# Designing a minibinder for a Streptomyces DUF3052 protein

The target is a DUF3052 domain-containing protein from Streptomyces. Its binding site combines acidic loops, hydrophobic strand residues and neighbouring helices.

Target sequence: MSDCGDRLGFTRGQLVLEIGEDDDVDDDVRSSIEQVIGRTLLDEDHEGEVDVVLFWFRLGDGDLADLLMDALGRLADGGRVLLLTPNPGKPGHVDTDEIVGAAPSAGGLAAGTIAAGAWTATRLVRPTAPDARG

Starting minibinder, 82 residues: GLTEREREIVELFYELRRRYRGRITKEHLVEIRREFARRGYGGMTEEEFLYYYELYKRQRAEERRARYRRFFGFYRRFRRRR

Predicted complex (target, then binder):
């Protein structure tokens, strides 16, 4: 049984926008996420802010920094992008250095990776204001 | 561009994609090849079939890039830029 939704940090009731769904995504990952959040994943036609953008990205899909900027722009406060890229040796693999390097250009910060089957999930968040004291 | 025959065959992949809840996986390819045979493509070699499957996957990638451009354009138009 896949526990991937729990390991990826999903919680019940989250709004999760899925970008880049296609033939090669991991069905077990998708199903475990839906099981944890208790609803189906939202598709590209969703217009509101979301808690997580689940983004299946392969090398060649476009400019990573530009796409991450748009994905980060979809987040409600405290949200994250979960960028899924194919593992090393798979078609469309993206080096971790490329992801980490693109994150600042997109206005985000890479905050760790988690294995997700044949994919690797990288967490990206908007940085908090360094001097925001409440 | 795709030839007329290539376009026809890629369109058949799209028709069959709908049968598999919008996703073709490796496990479906044997059944898909059988359906090609029923539709008059039974003389297609495995090599030819895999060639057309690669064309279909290339088309999928182009469609993802187009969807990403719509995603970009939509949100960039709504951002106040002057």
């Amino acid at each position: 049984m896949s526990d991937c939704g729990d390991r990826l940090g999903f919680t019940r009731g989250q709004l999760v926008l899925e970008i880049g769904e296609d033939d090669d995504v991991d069905d077990d990952v998708r199903s475990s996420i839906e099981q944890v959040i208790g609803r189906t994943l939202l598709d590209e036609d969703h217009e509101g802010e979301v808690d997580v953008v689940l983004f299946w990205f392969r090398l060649g899909d476009g400019d990573l920094a530009d796409l991450l900027m748009d994905a980060l722009g979809r987040l409600a406060d405290g949200g994250r992008v979960l960028l899924l890229t194919p593992n090393p040796g798979k078609p469309g693999h993206v080096d971790t250095d490329e992801i980490v390097g693109a994150a600042p250009s997109a206005g985000g910060l890479a905050a760790g990776t988690i294995a997700a089957g044949a994919w690797t999930a990288t967490r990206l968040v908007r940085p908090t204001a360094p001097d925001a004291r409440g | 561009g795709l030839t007329e025959r290539e376009r026809e065959i890629v369109e058949l992949f799209y028709e069959l994609r709908r049968r598999y809840r919008g996703r073709i996986t490796k496990e479906h390819l044997v059944e898909i090849r059988r359906e090609f045979a029923r539709r008059g493509y039974g003389g297609m070699t495995e090599e030819e079939f895999l060639y057309y499957y690669e064309l279909y996957k290339r088309q999928r990638a182009e469609e993802r890039r187009a969807r990403y451009r719509r995603f970009f354009g939509f949100y960039r138009r709504f951002r106040r830029r002057r």

All structures and binding outcomes here are computed predictions, with no experimental support. Each trial makes substitutions in the parent, the best binder so far, and only an improvement replaces it.

## The acidic loop and the strand surface

Problem 1. Which direction does predicted binding move with p.Ile24Lys?

Solution. Sharply downward. In the parent, loop residue Ile24 hydrogen-bonds through its backbone to target Asp23, whereas the variant has no reliable bound pose. Lysine could make the same backbone bond, so isoleucine's side chain may help shape the loop.

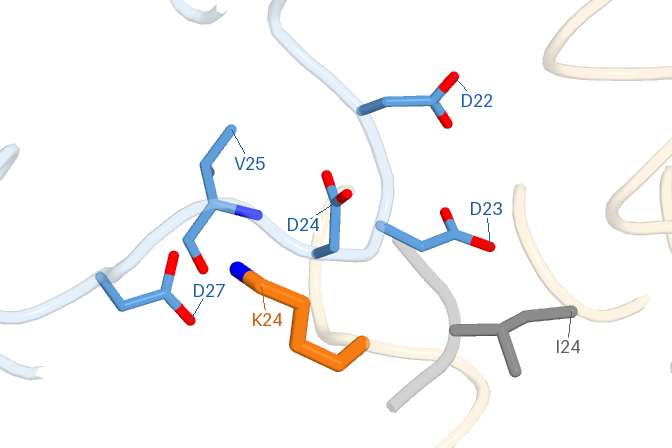
The p.Ile24Lys variant is laid onto the parent's pose, with the old side chain gray, the new one orange and target residues, including Asp22, Asp23 and Asp24, blue. In every panel, a dashed line is a polar contact in that particular model; a bond that most other predictions lack is treated as absent in the text.

Problem 2. Does p.Tyr56Trp + p.Arg64Lys improve complementarity with the target?

Solution. No, predicted binding worsens greatly. On the parent's third helix, Tyr56 hydrogen-bonds to target Asp23, and Arg64 forms salt bridges with target Asp22 and Asp61. The variant cannot be placed confidently, and either substitution could be responsible.

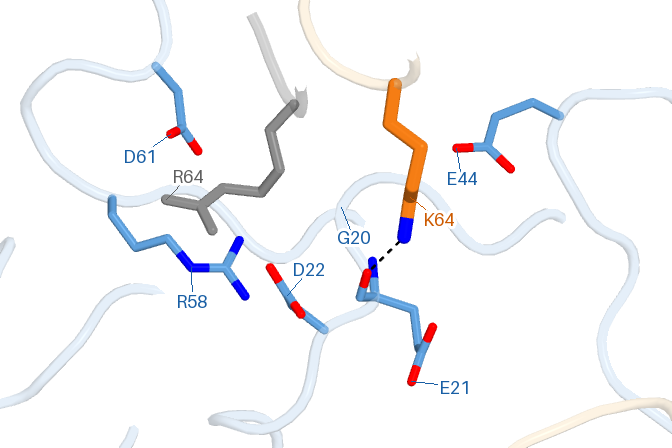
The p.Arg64Lys site is shown with target Asp22, Arg58 and Asp61.

Problem 3. In your opinion, does p.Arg77Phe push predicted affinity up or down?

Solution. Neither direction, it seems. Neither side chain makes a lasting target contact from this third-helix position, which probably explains the tolerance.

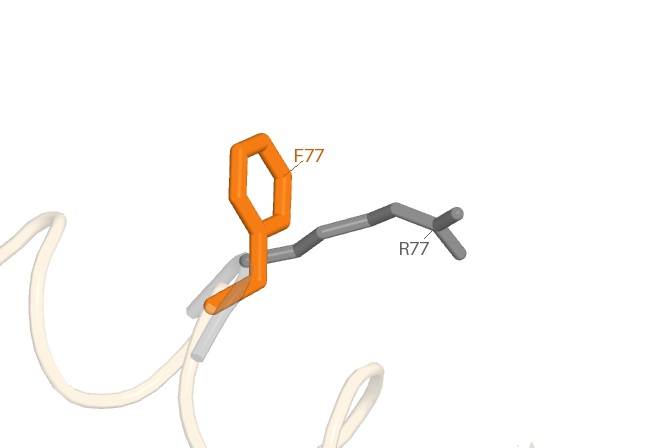
The p.Arg77Phe site has no target residue near enough to draw.

Problem 4. Is the p.Tyr68Ser variant expected to keep, gain or lose binding?

Solution. It is likely to lose binding. From the third helix, Tyr68 rests against target Ile19, Gly20, Phe55 and Leu67 and hydrogen-bonds to target Asp61. Serine yields no dependable pose, perhaps because it is too small and polar for this largely hydrophobic patch.

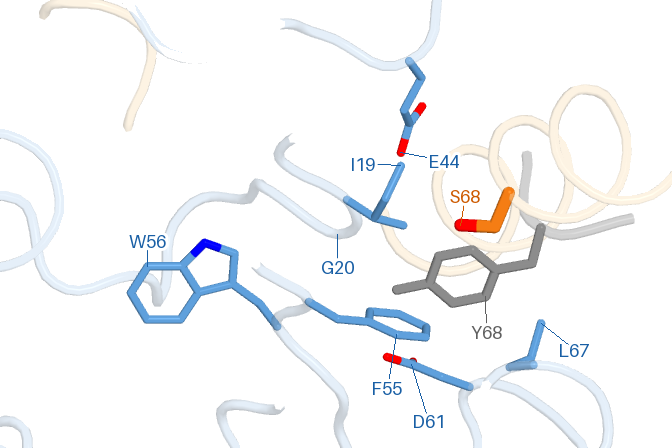
Target Ile19, Phe55, Asp61 and Leu67 appear around p.Tyr68Ser.

Problem 5. How does p.Tyr56Glu + p.Tyr68Gln alter recognition of the target?

Solution. Predicted recognition worsens greatly. The parent's tyrosines bond to target Asp23 and Asp61, and without them no convincing complex emerges. Glutamate may repel the acidic loop and glutamine may suit the hydrophobic patch poorly, but their effects are not separated.

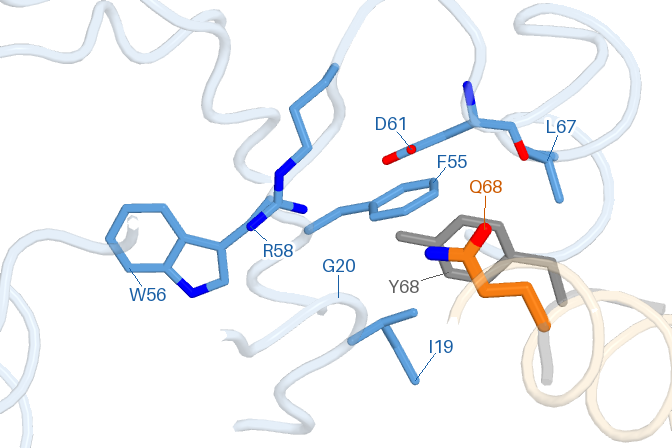
The p.Tyr68Gln site is shown with target Ile19, Phe55 and Asp61.

## The third helix and the binder's loops

Problem 6. Which way does modelled binding move with p.Tyr75Phe?

Solution. Nowhere; it stays about flat. Third-helix Tyr75 hydrogen-bonds to the backbone of target Glu47 and leans on target Arg74. Phenylalanine lacks that bond but touches both residues, suggesting that the ring is enough.

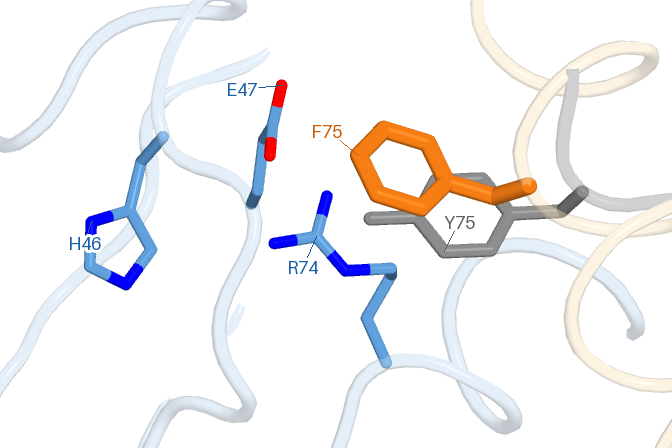
Target His46, Glu47 and Arg74 appear beside p.Tyr75Phe.

Problem 7. Does p.Gly40Arg + p.Tyr75Phe improve the fit at the interface?

Solution. No, predicted binding is essentially unchanged. Binder loop position 40 has no stable target contact before or after. Phe75 again gives up the bond to target Glu47 while staying against target Arg74.

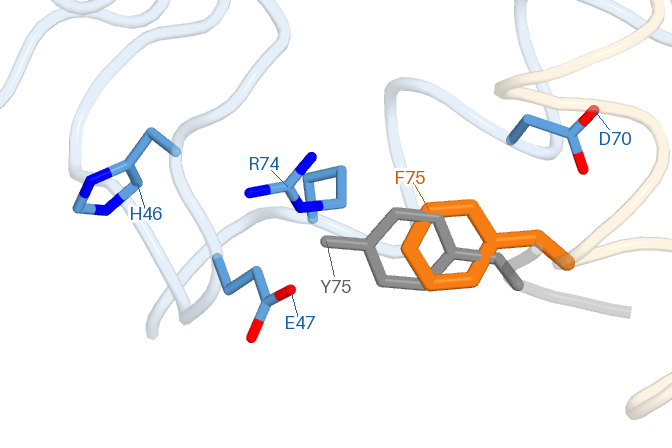
The p.Tyr75Phe site is shown with target Glu47, Asp70 and Arg74.

Problem 8. Would you expect p.Ile24Gly + p.Glu62Arg to push affinity up or down?

Solution. Far down, in the prediction. The parent's Ile24 backbone bonds to target Asp23, while third-helix Glu62 has no regular target partner. The variant finds no reliable pose. Glycine may loosen the loop, although Arg62 could also contribute.

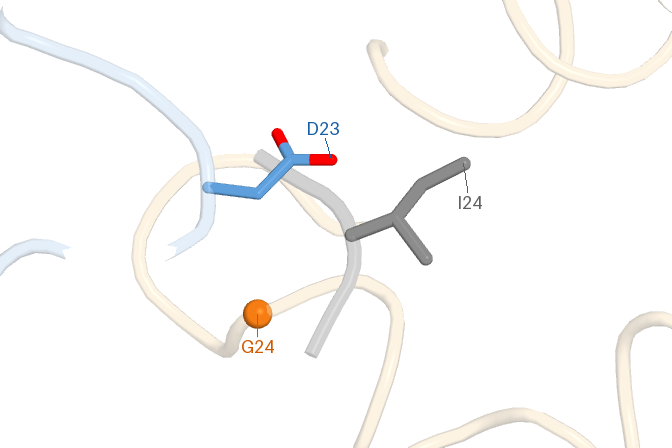
The p.Ile24Gly site is laid onto the parent's pose beside target Asp23.

Problem 9. How does p.Glu11Asp + p.Phe71Ala alter the way the binder recognises the target?

Solution. Predicted recognition improves, and this variant becomes the parent. Third-helix Phe71 only grazes target Ile19 and Arg74, whereas alanine sits against target Glu44 and bonds through its backbone to target Arg74. Binder Phe72 gains contact with target Phe55 and Arg74, and binder Arg64 with target Gly20. The smaller residue may let the helix settle, though the first-helix substitution at 11, without lasting target contact, cannot be discounted.

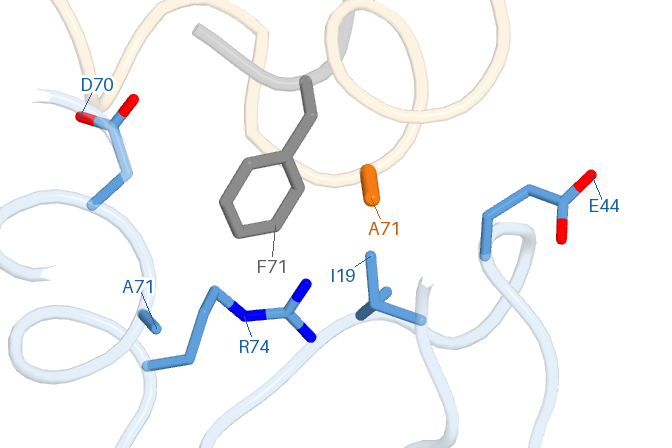
Target Ile19, Glu44 and Arg74 appear around p.Phe71Ala.

Problem 10. Should the p.Arg79Ala variant keep, gain or lose binding?

Solution. It is predicted to keep it. Arg79, late in the third helix, touches target Met69. Alanine drops this contact, which apparently contributes little.

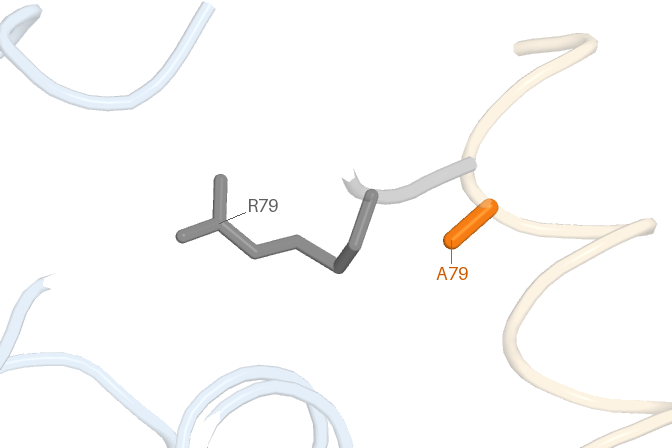
For p.Arg79Ala, the parent is laid onto the new pose, with no target residue near enough to draw.

Problem 11. Which direction does computed binding take with p.Ile24Gly + p.Ala71Phe?

Solution. Steeply downward. The parent's Ile24 bonds to target Asp23, and its Ala71 meets target Glu44 and Arg74. The variant has no trustworthy pose, possibly reflecting a looser loop, renewed crowding at position 71, or both.

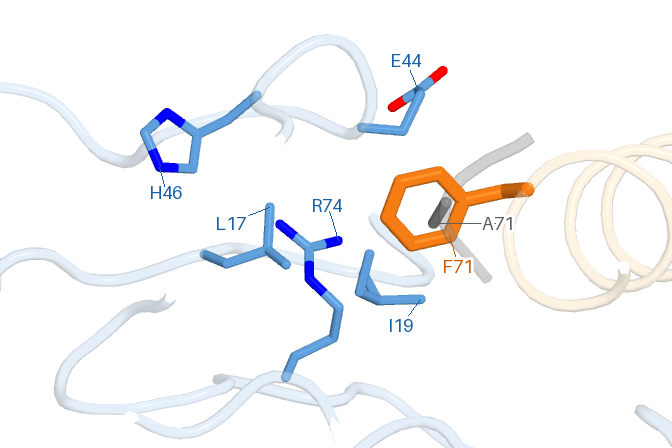
The p.Ala71Phe site is shown with target Ile19, Glu44 and Arg74.

## The target's carboxylates and the adjoining patch

Problem 12. Does p.Arg67Glu + p.Arg70Pro improve complementarity?

Solution. No, predicted binding becomes much worse. Both binder arginines form salt bridges with target Glu44, and Arg67 also pairs with target Glu21. The variant cannot be positioned reliably. Charge repulsion from glutamate and disruption of the third helix by proline are both plausible causes.

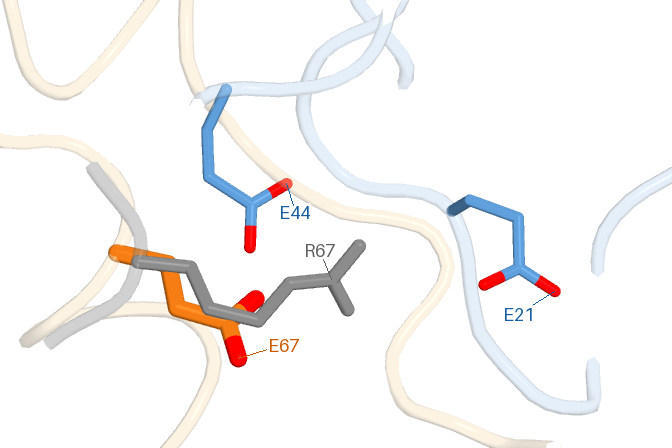
The p.Arg67Glu site is laid onto the parent's pose near target Glu21 and Glu44.

Problem 13. Do you think p.Tyr56Phe pushes predicted affinity up or down?

Solution. Down, by a lot. Binder Tyr56 lies against target Asp23 and hydrogen-bonds to it, while phenylalanine leaves the pose uncertain. Only the hydroxyl is removed, suggesting that this bond is an important anchor.

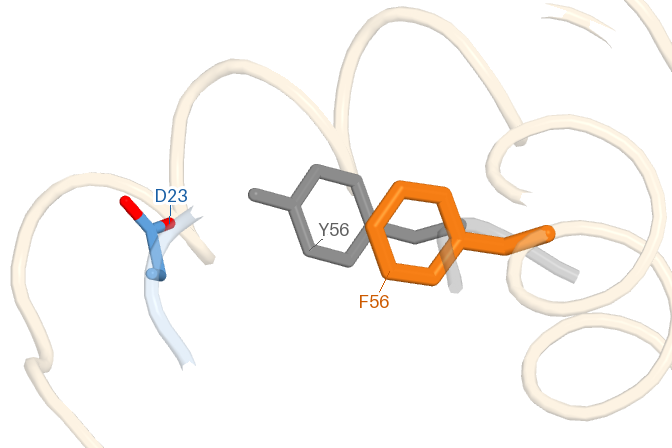
Target Asp23 appears beside p.Tyr56Phe.

Problem 14. Is p.Arg65Ile + p.Tyr68Val expected to keep, gain or lose binding?

Solution. It is likely to gain binding, and both substitutions enter the parent. Third-helix Ile65 touches target Asp61, as arginine does, while Val68 keeps only target Ile19 of tyrosine's partners. Binder Arg17, Arg23 and Ile24 also lose polar links to target Asp22 or Asp23, so the contacts do not explain the gain.

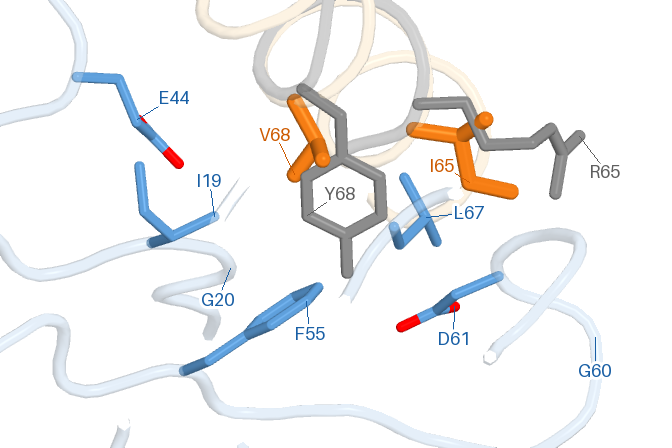
The p.Arg65Ile + p.Tyr68Val pair is shown with target Ile19, Phe55 and Asp61.

Problem 15. How does p.Arg64Tyr + p.Arg67Tyr affect recognition?

Solution. Modelled recognition worsens severely. Binder Arg64 forms salt bridges with target Asp22 and Asp61, and binder Arg67 with target Glu44. The tyrosines give no credible pose, probably because neutral rings cannot replace this charge pairing, though neither substitution is tested alone.

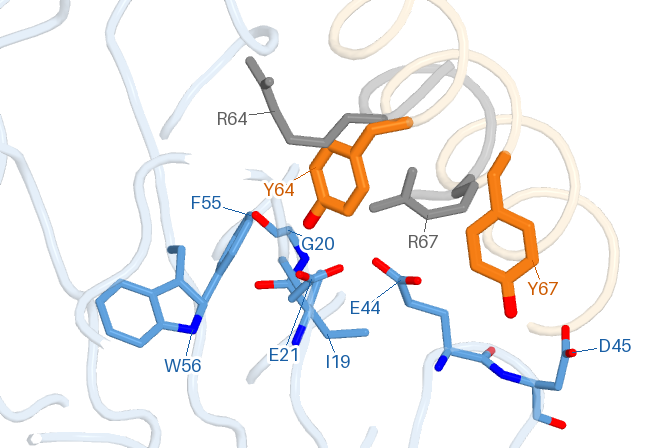
The p.Arg64Tyr + p.Arg67Tyr variant is laid onto the parent's pose near target Gly20, Glu21 and Glu44.

## The loop contact and the hydrophobic patch

Problem 16. Which direction does predicted binding move with p.Ile24Asn?

Solution. Far downward. Ile24 now only brushes target Asp23, and asparagine makes no lasting contact. Neighbouring binder Arg23 loses its salt bridge to target Glu21 and its packing against target Asp23 and Val25. As with lysine and glycine, this suggests that isoleucine's hydrophobic bulk supports the loop.

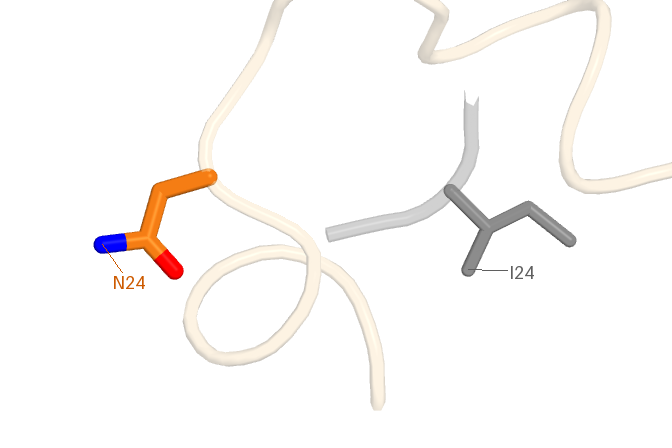
For p.Ile24Asn, the parent is laid onto the new pose, with no target residue close enough to show.

Problem 17. Does p.Ala71Met + p.Phe72Ala improve the fit with the target?

Solution. No, predicted binding worsens. Binder Phe72 spans target Ile19, Phe55, Leu67, Asp70, Ala71 and Arg74, of which alanine retains only Asp70. Binder position 71 trades target Glu44 for Ile19. Losing the ring is a plausible cause, but methionine's bulk may also matter.

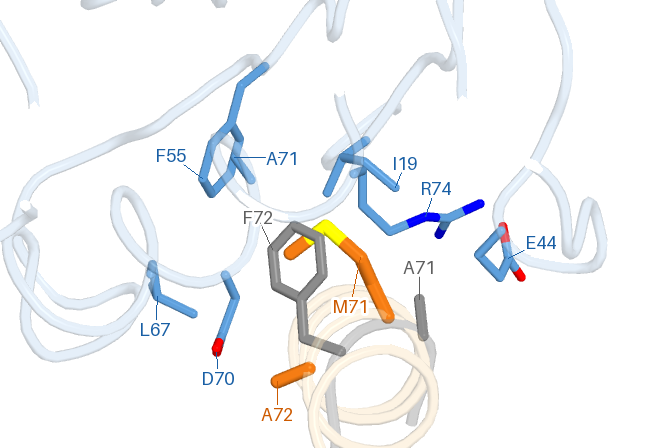
Target Ile19, Phe55, Leu67 and Asp70 appear around p.Ala71Met + p.Phe72Ala.

Problem 18. In your view, does p.Thr25Lys push affinity up or down?

Solution. Strongly up, in the prediction, and the variant becomes the parent. Loop residue Thr25 scarcely reaches target Asp23, whereas lysine hydrogen-bonds to the backbone of target Asp23 and Val25. Its length and positive charge probably suit this acidic loop, outweighing binder Arg67's lost packing against target Glu44.

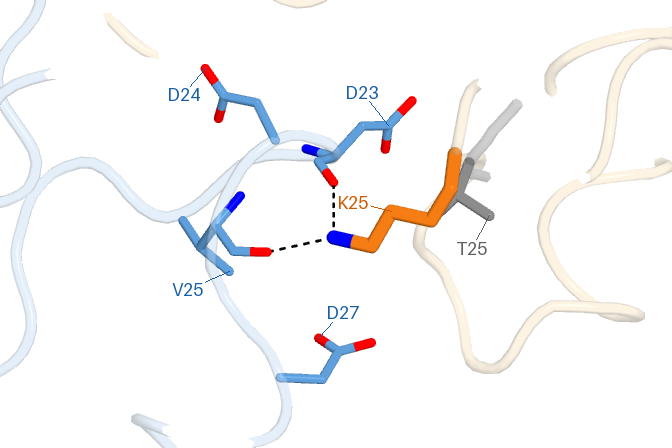
The p.Thr25Lys site is shown with target Asp23, Asp24, Val25 and Asp27.

Problem 19. Is the p.Val68Tyr variant expected to keep, gain or lose binding?

Solution. It is likely to lose binding. Valine touches only target Ile19, while tyrosine adds target Gly20, Phe55, Leu67 and a hydrogen bond to Asp61. Binder Ala71 also regains its bond to target Arg74. However, binder Arg64 loses packing against target Asp22, and binder Phe72 against target Phe55, so the larger ring may hinder its neighbours.

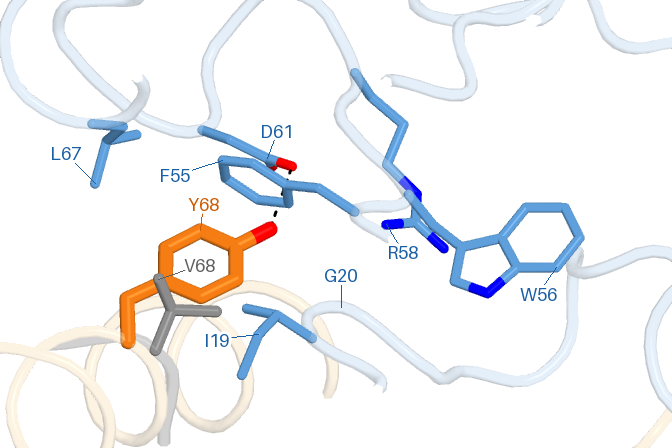
Target Ile19, Phe55, Asp61 and Leu67 appear around p.Val68Tyr.

## The whole interface

The best design comes from trial 18 and carries p.Glu11Asp + p.Thr25Lys + p.Arg65Ile + p.Tyr68Val + p.Phe71Ala. Its interface is modelled with confidence, and its predicted binding is far better than the starting design's.

Final sequence: GLTEREREIVDLFYELRRRYRGRIKKEHLVEIRREFARRGYGGMTEEEFLYYYELYKRQRAEERIARVRRAFGFYRRFRRRR

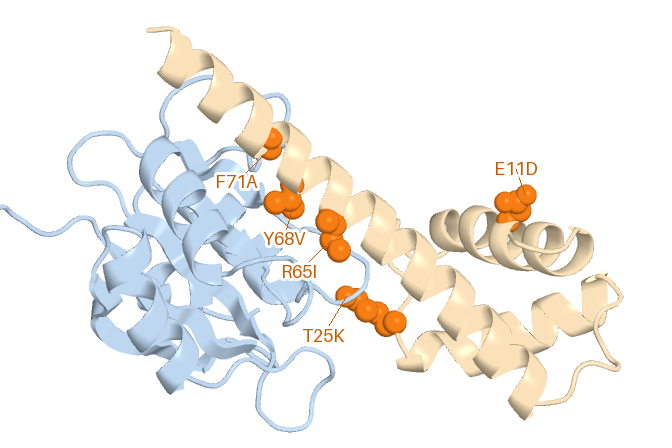
The final complex shows the target in pale blue, the binder in pale orange and the substituted side chains as orange spheres.

At the target's acidic loop, the predictions favor a binder with lysine at 25, a hydroxyl-bearing tyrosine at 56 and isoleucine at 24, which probably supports Arg23. Binder arginines 17, 23, 60 and 64 pair with target carboxylates, and Arg67 bonds to the target backbone. Of these arginines, only 64 and 67 are tested, always alongside another substitution.

At the hydrophobic patch, the predictions favor compact, nonpolar valine at binder position 68 and, judging from paired substitutions, small alanine at 71 beside aromatic Phe72. Binder position 75 accepts tyrosine or phenylalanine, and 40, 77 and 79 tolerate the substitutions tried.

They argue against polar residues or glycine at 24, removing the hydroxyl at 56 and serine at 68. With less certainty, they also disfavor replacing Arg64 or Arg67, adding bulk at 71, and placing proline in the third helix.